Student: Which surface of the target, a quercetin dioxygenase-like cupin family protein from Granulicella mallensis, does this minibinder cover? Here are the two starting chains.
Target: MSEYKSREGQVVAASREQIYQVLGVLQQFLVKPQEGANKIALIRGELPEGCEIPLHSHRDVEIFFIISGQVSIYVEGLNGSAWKTIAEGEAVSIPGGSKHALRAAGTTPADVISVTGGELFSFFEALAQPIAEGEVMIAPTMETMQGVFAAAAKYGIWLASPEENRAIGLAM
Starting binder: MIAFYNDGNEEHEVAQALFYLMLFYEESDSKEEAEEMLDKELGGYISKEIFEEVLKEFREAVQ

A model of the two together, with the target as the first chain:
Amino acid sequence: MSEYKSREGQVVAASREQIYQVLGVLQQFLVKPQEGANKIALIRGELPEGCEIPLHSHRDVEIFFIISGQVSIYVEGLNGSAWKTIAEGEAVSIPGGSKHALRAAGTTPADVISVTGGELFSFFEALAQPIAEGEVMIAPTMETMQGVFAAAAKYGIWLASPEENRAIGLAM
Amino acid sequence: MIAFYNDGNEEHEVAQALFYLMLFYEESDSKEEAEEMLDKELGGYISKEIFEEVLKEFREAVQ
Repeated sequence: MSEYKSREGQVVAASREQIYQVLGVLQQFLVKPQEGANKIALIRGELPEGCEIPLHSHRDVEIFFIISGQVSIYVEGLNGSAWKTIAEGEAVSIPGGSKHALRAAGTTPADVISVTGGELFSFFEALAQPIAEGEVMIAPTMETMQGVFAAAAKYGIWLASPEENRAIGLAM
Repeated sequence: MIAFYNDGNEEHEVAQALFYLMLFYEESDSKEEAEEMLDKELGGYISKEIFEEVLKEFREAVQ
């Protein structure tokens, strides 16, 4: 019978953590999945004003807690497959495998905590690029897009077509 | 997932359309099918100028 060694606990402050740009979303990796035992990640994210995250799915559960601003979330099969706006102090749980999409709602960026598993975390980490606070994010290049598809295949991310996105009210 | 914007910024429109062209190419492994799918899925939703710019970038990159 194997014995798991515990890791030393840590206090983490977002003000001291590296900010990453991950495909147009700002992220800080506050708690990373533990090797071999716990595959849970806690991520602080910021969705810029006007940002839409197209319909997609992945095996890991995703839990969002809204720190400030508003996020509209669509989850296929939940509450008649309708968009729901959640605001400061509210949370949503998106079961693994559920197709979902997000929008920053209102006129400000949305600031959130995300809890998820190791596969989605690895997808984000593979695509993360360091950015300084206040620095303008870089538009995707062809190389970036190829990296997205490679990572999506590796970590089991499904991406909807433009027609599927338009069917739920997204622009593309 | 890449964050998208519906803000009239041409650089955003080019990047977003190029993303889908590359997705169609990944799915079909055919340049011709990917370009047909871009027209089918997005031809009515982006300007001719954006469509032609996206095709140009794709053809240069996927020779």

Tutor: It covers a largely greasy surface with a polar rim. The binder's N-terminal loop runs along the target's L23, G24, C51, E52 and P54, with M1 reaching I53, H56, F123 and F124. Its first helix lies over the target's P140, M142, M145, Q146 and F149, while Y20 and F24 meet P162. At the rim, Y20 hydrogen-bonds to N165, and E41 on the second helix forms a salt bridge with R166. The structures and the effects on binding discussed here all come from computation, not from experiment. Whether any of these designs really binds is unknown.

Student: Would you kindly tell me whether the first trial, I2V/A15G/Y20E/F24G, is a gain or a loss for binding?

Tutor: Seemingly a loss, and a large one in the predictions. In the parent sequence, I2 in the loop packs on the target's L23, P140 and V148. On the first helix, A15 lies near P140, Y20 packs on P162 and M172 and hydrogen-bonds to N165, and F24 packs on P162. The variant has no trustworthy modelled pose, so its new contacts can't be read. Smaller side chains and a charge in place of an aromatic ring probably weaken the greasy contact, but the four replacements can't be separated. The parent sequence stays as it was.

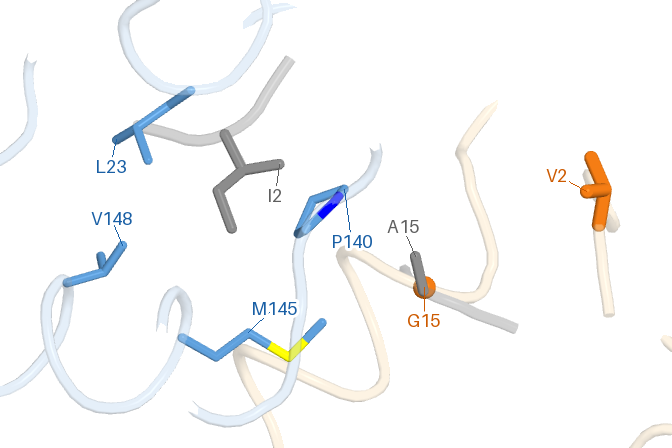
Close-up of I2V and A15G laid onto the earlier design's pose, with old side chains gray, new ones orange, and the target's L23, P140, M145 and V148 blue. Each close-up shows one of several predicted models, with close polar atoms joined by dashes; the description keeps to bonds found in a majority of the models.

Student: Next, A3L/Y5E/E41D/L42Y. Is it harmful or helpful?

Tutor: Harmful, apparently; the predicted binding is plainly worse. In the loop, A3 loses its backbone pairing with the target's L23 when it becomes leucine, and E5 only grazes G50, where Y5 packed on P48, G50 and C51. On the second helix, D41 keeps the salt bridge with R166, and Y42 still packs on P162 and M172. The damage therefore shows mainly in the loop, perhaps because a charged side chain replaces an aromatic one there, though A3L changes at the same time. The parent sequence is still the starting design.

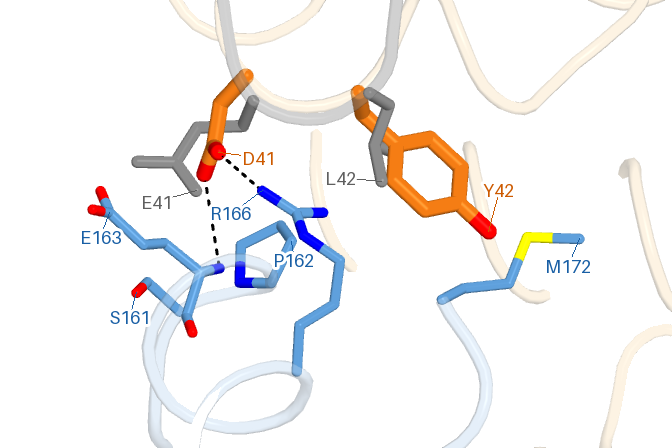
Close-up of E41D and L42Y with the target's S161, P162, E163, R166 and M172.

Student: Claim: I2F/M22F/L38F/Q63K is a better binder than the parent sequence. Agree or disagree?

Tutor: Disagree; it is predicted to bind far worse. I2 packs on the target's L23, P140 and V148, and M22, on the first helix, packs on M142, Q146 and F149. L38 on the second helix and Q63 at the C-terminus have no steady contact with the target. The model can't place this variant reliably, so the contacts don't show which replacement matters. Nothing is carried forward.

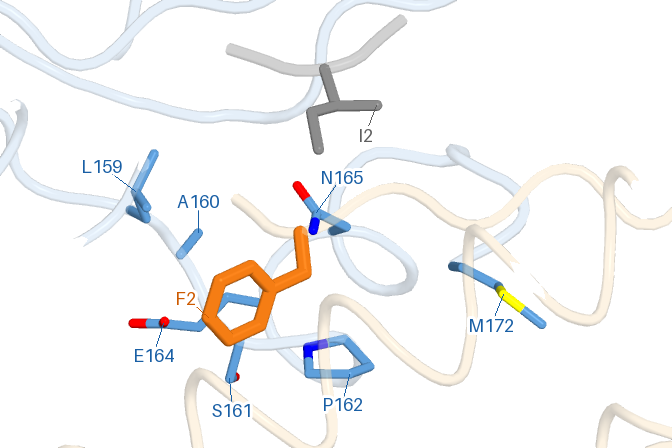
Close-up of I2F laid onto the earlier design's pose, with the target's L159, A160, S161, P162, E164, N165 and M172.

Student: I would like to know how F24V/Y45H compares with the parent sequence in its affinity for the target.

Tutor: It falls far short of the parent sequence in predicted affinity. F24 sits on the first helix against the target's P162, and Y45, in the loop after the second helix, packs on R166 and hydrogen-bonds to it. With both replaced, the predicted pose is lost. Both positions give up a large aromatic side chain, which may weaken the hold on this edge, but neither can be blamed alone. The parent sequence is unchanged.

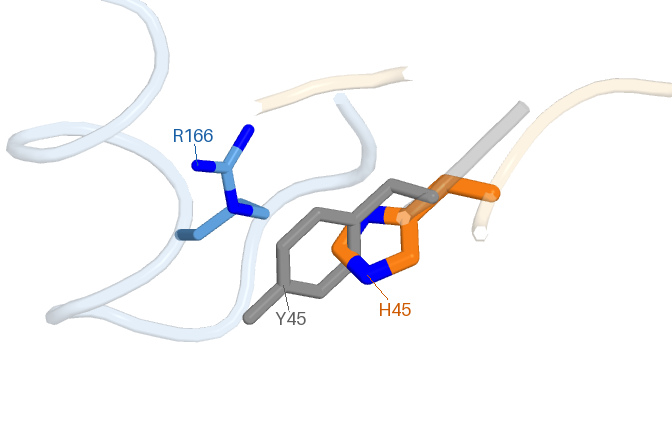
Close-up of Y45H with the target's R166.

Student: I2F and M22F return, now as I2F/M22F/K31I/D39E. A gain or a loss for binding?

Tutor: Seemingly a loss, plain rather than large, by the predictions. This time the pose survives. F2 keeps L23 and V148 on the target and reaches P54 and L159, but gives up P140. F22 keeps the contacts of M22 and adds M145, while the neighbouring L18 lets go of M145. Positions 31 and 39, on the second helix, touch nothing steadily before or after. The bulkier ring at position 2 may shift the packing around it, though the added contacts don't explain why the result is worse. The starting design remains the parent sequence.

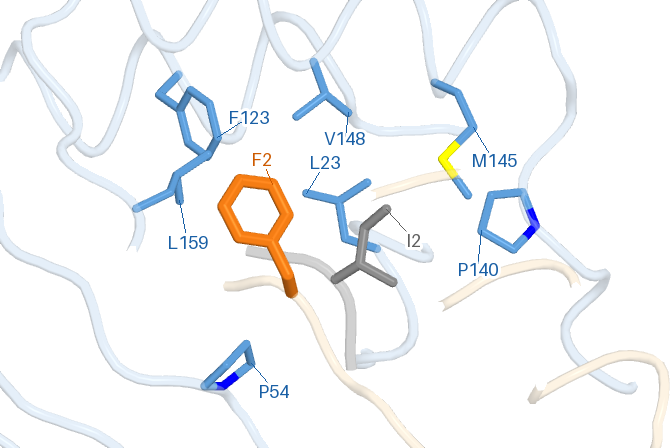
Close-up of I2F with the target's L23, P54, F123, P140, M145, V148 and L159.

Student: Is I2M/F4Q/E41Q/Y45W harmful or helpful?

Tutor: Harmful, apparently, and by a large predicted margin. Before the change, I2 packs on the target's L23, P140 and V148; F4 pairs with E52 through its backbone and packs on P54; E41 holds R166; and Y45 packs on R166. Afterwards no pose can be trusted. F4Q puts a polar side chain where a greasy one packed, and E41Q removes a charge facing R166. Either could hurt, but the trial can't say which does. The parent sequence stands.

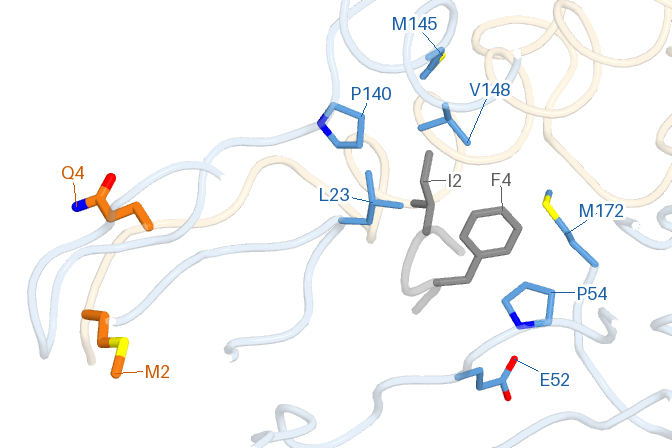
Close-up of I2M and F4Q laid onto the earlier design's pose, with the target's L23, E52, P54, P140, M145, V148 and M172.

Student: Claim: F19Y, a single replacement on the first helix, is a better binder than the parent sequence. Agree or disagree?

Tutor: Agree, it is predicted to bind better. F19 packs on the target's M145 and F149; Y19 keeps both and also reaches L159. Nearby, Y20 loses its contacts with M172, so the improvement isn't free. Tyrosine keeps the aromatic ring and adds a polar group, which probably suits a spot at the edge of a greasy patch. F19Y is carried forward into the new parent sequence.

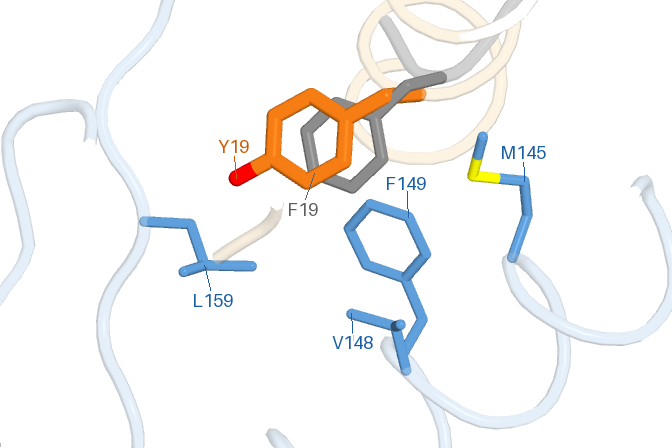
Close-up of F19Y with the target's M145, V148, F149 and L159.

Student: On that new parent sequence, how does F4L/Y45I compare in its affinity for the target?

Tutor: It falls short of the parent sequence in the predictions. L4 keeps the backbone pairing with the target's E52 and the packing on P54, and adds M172. I45 does less well: Y45 packed on R166 and M172, and isoleucine touches nothing steadily. N6 also loses its hydrogen bond to E52. The loss of the aromatic ring at position 45 is the likelier cause, but the pair is not separated. F19Y alone remains in the parent sequence.

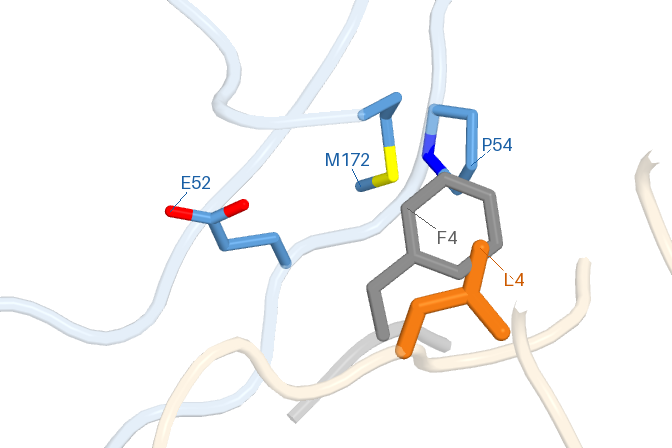
Close-up of F4L with the target's E52, P54 and M172.

Student: N6R/A15T changes one loop residue and one on the first helix. A gain or a loss for binding?

Tutor: Seemingly a gain, a plain one as predicted. N6 hydrogen-bonds to the target's E52. R6 forms a salt bridge with E52, packs on A171, and its side chain hydrogen-bonds to the backbone of G169, although it also sits near the like-charged R103. T15 packs on P140 just as A15 did. Opposite charges at position 6 probably help, but A15T came along and may contribute. Both replacements join F19Y in the parent sequence.

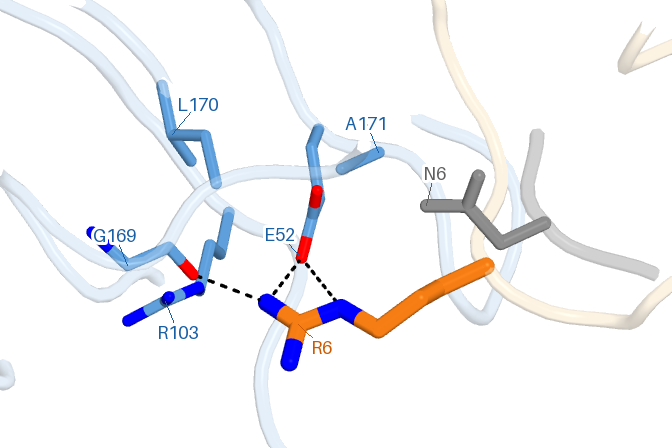
Close-up of N6R with the target's E52, R103, G169, L170 and A171.

Student: Is A3V/L23Y/E26T/D39E harmful or helpful?

Tutor: Helpful, apparently; predicted binding improves again. In the loop, V3 keeps the backbone pairing with the target's L23 and the packing on G24 and C51. On the first helix, L23 of the binder touches only F149, whereas Y23 also covers A160, S161 and P162. T26 still packs on F149, and position 39 has no steady contact either way. The larger aromatic side chain at position 23 is the most visible change, so it may drive the improvement, but the trial doesn't isolate it. All four replacements are carried forward.

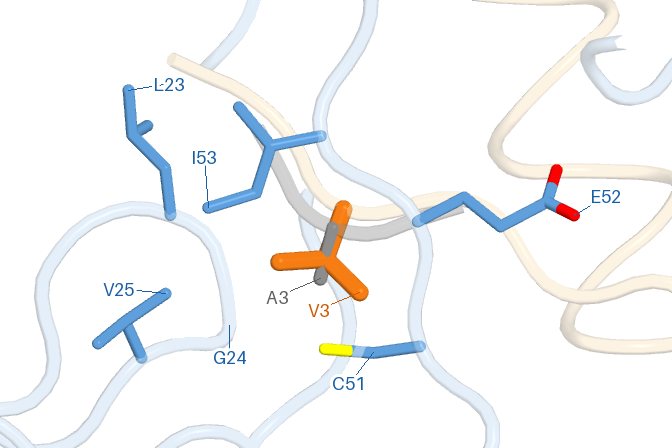
Close-up of A3V with the target's L23, G24, V25, C51, E52 and I53.

Student: Claim: E11Y/Y23E/F24M/F58S is a better binder than this parent sequence. Agree or disagree?

Tutor: Disagree; it is predicted to bind far worse. On the first helix, E11 packs on the target's A139, Y23 on F149, A160, S161 and P162, and F24 on P162. F58, on the third helix, packs on M142. The variant has no dependable pose. Three aromatic side chains vanish from greasy contacts at once, which plausibly undermines the interface, though no single one can be blamed. The parent sequence keeps all its replacements.

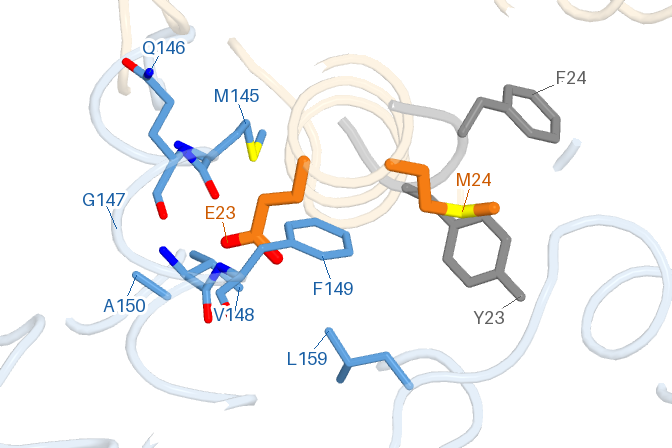
Close-up of Y23E and F24M laid onto the earlier design's pose, with the target's M145, Q146, G147, V148, F149, A150 and L159.

Student: How does E41N, alone, compare with the parent sequence in affinity?

Tutor: It matches the parent sequence closely, as far as the predictions tell. E41 packs on the target's P162 and forms a salt bridge with R166; N41 only brushes both. Y5 gains packing on P48, and I46 on M172. The salt bridge therefore seems to add little on balance, perhaps because those small gains offset its loss. E41N is not carried forward.

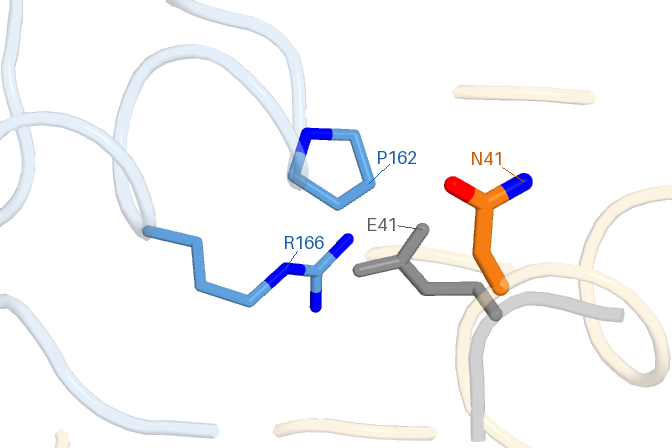
Close-up of E41N with the target's P162 and R166.

Student: Y5W swaps one aromatic residue for another in the loop. A gain or a loss for binding?

Tutor: Seemingly a loss, and a plain one in the modelled results. Y5 packs on the target's G50 and C51; W5 leaves them for E52. The backbone pairing between V3 and L23 disappears, and I2 loses P140 and M145. Tryptophan is probably too large to sit where tyrosine does, so the loop around it gives up contacts. The parent sequence keeps Y5.

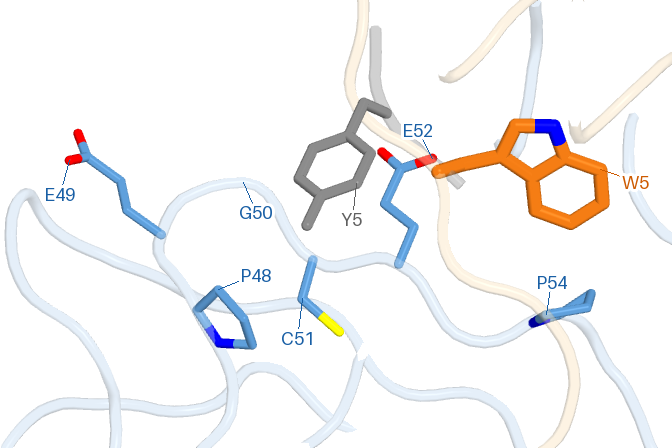
Close-up of Y5W with the target's P48, E49, G50, C51, E52 and P54.

Student: Is L21W/L42H harmful or helpful?

Tutor: Harmful, apparently, with a large predicted drop. L21, on the first helix, packs on the target's M142, but W21 makes no steady contact. L42, on the second helix, was only grazing M172, and H42 does not touch it. Y20 also loses its hydrogen bond to N165, and A61 its packing on M142. Y19 gains contacts with A160 and M172, which evidently don't compensate. The bulk of tryptophan may be the problem, but L42H is not ruled out. Neither replacement is kept.

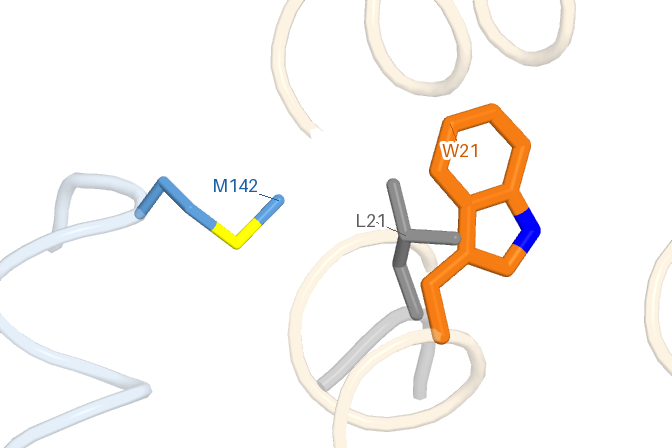
Close-up of L21W with the target's M142.

Student: Claim: H12A/E41N/F58L/A61L is a better binder than the parent sequence. Agree or disagree?

Tutor: Disagree; it is predicted to bind far worse. H12 touches nothing steadily before or after its change. N41 swaps the salt bridge for a hydrogen bond from its backbone to the target's R166. F58 packs on M142, and L58 loses that contact, while L61 still packs on M142 as A61 did. R6 also lets go of G169 and A171. Since E41N alone costs almost nothing, the trouble probably lies with the other replacements, and losing the aromatic ring at 58 is one candidate. The parent sequence is unchanged.

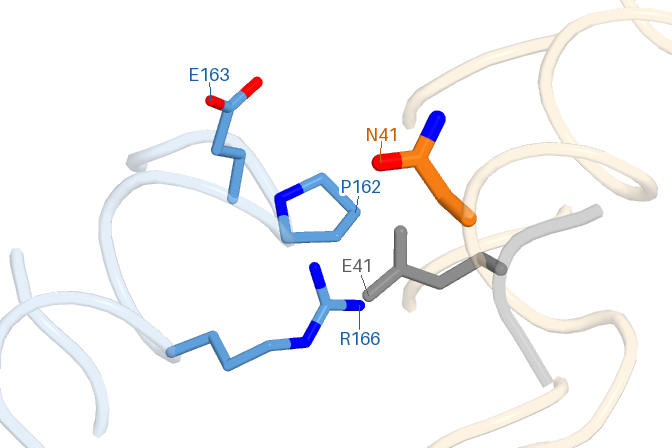
Close-up of E41N with the target's P162, E163 and R166.

Student: How does E11R, a charge reversal on the first helix, compare with the parent sequence in affinity?

Tutor: It falls short of the parent sequence, plainly so in the predictions. R11 still packs on the target's A139, as E11 does. The changes lie elsewhere: M1 loses L159, I2 loses P140, and R6 loses A171, while Y19 gains P54. The reversed charge may disturb its surroundings, but the contacts don't show how. E11 stays in the parent sequence.

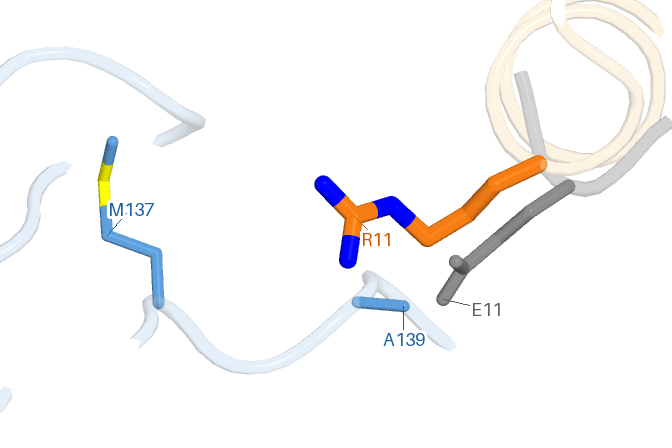
Close-up of E11R with the target's M137 and A139.

Student: And R6V/E41M, a gain or a loss for binding?

Tutor: Seemingly a loss, a large one by prediction. R6 forms the salt bridge with the target's E52, and its side chain hydrogen-bonds to the backbone of G169 and L170; E41 holds R166. The variant has no reliable pose. Valine can't replace the charge or the hydrogen bonds of R6, a likely weakness, yet E41M is untested alone. The parent sequence carries through.

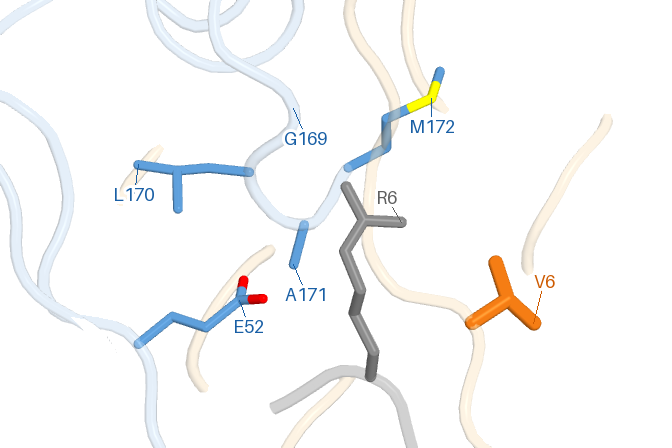
Close-up of R6V laid onto the earlier design's pose, with the target's E52, G169, L170, A171 and M172.

Student: Which design is the best overall, then?

Tutor: The one that combines F19Y, N6R/A15T and A3V/L23Y/E26T/D39E. Its predicted binding is far better than that of the starting design, and its modelled interface is confident.
Best design: MIVFYRDGNEEHEVTQALYYLMYFYTESDSKEEAEEMLEKELGGYISKEIFEEVLKEFREAVQ

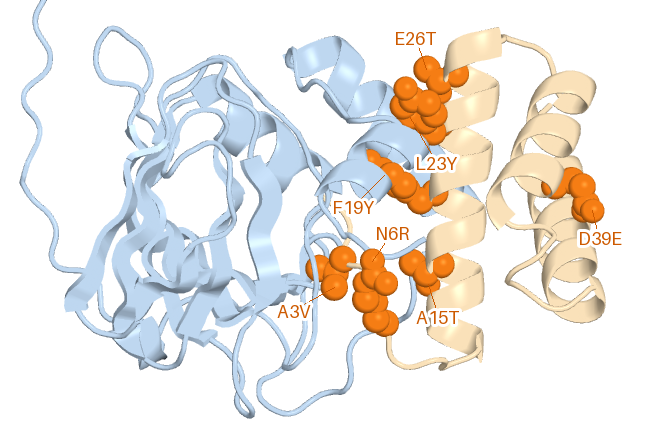
The whole final complex, with the target pale blue, the binder pale orange, and the side chains that differ from the start shown as orange spheres.

Student: So what does this target want from a binder?

Tutor: The predictions favor a greasy, aromatic first helix. Tyrosine at 19 is the best-supported choice, since it was tested alone, and tyrosine at 23 looks good within its group. Keep F24 against P162 and L21 against M142; every variant that changed either fared far worse, though always in company. In the loop, small A3 or V3 keeps the backbone pairing with L23, I2 and F4 fill greasy spots, and Y5 fits better than tryptophan. Position 6 favors a positive charge facing E52, with the same caution about grouped replacements. An aromatic residue at 58 and tyrosine at 45 also look worth keeping. The salt bridge from E41 to R166 seems dispensable, given E41N alone. Avoid reversing the charge at E11, and be wary of putting charges where aromatic rings pack, or tryptophan where a smaller side chain already fits.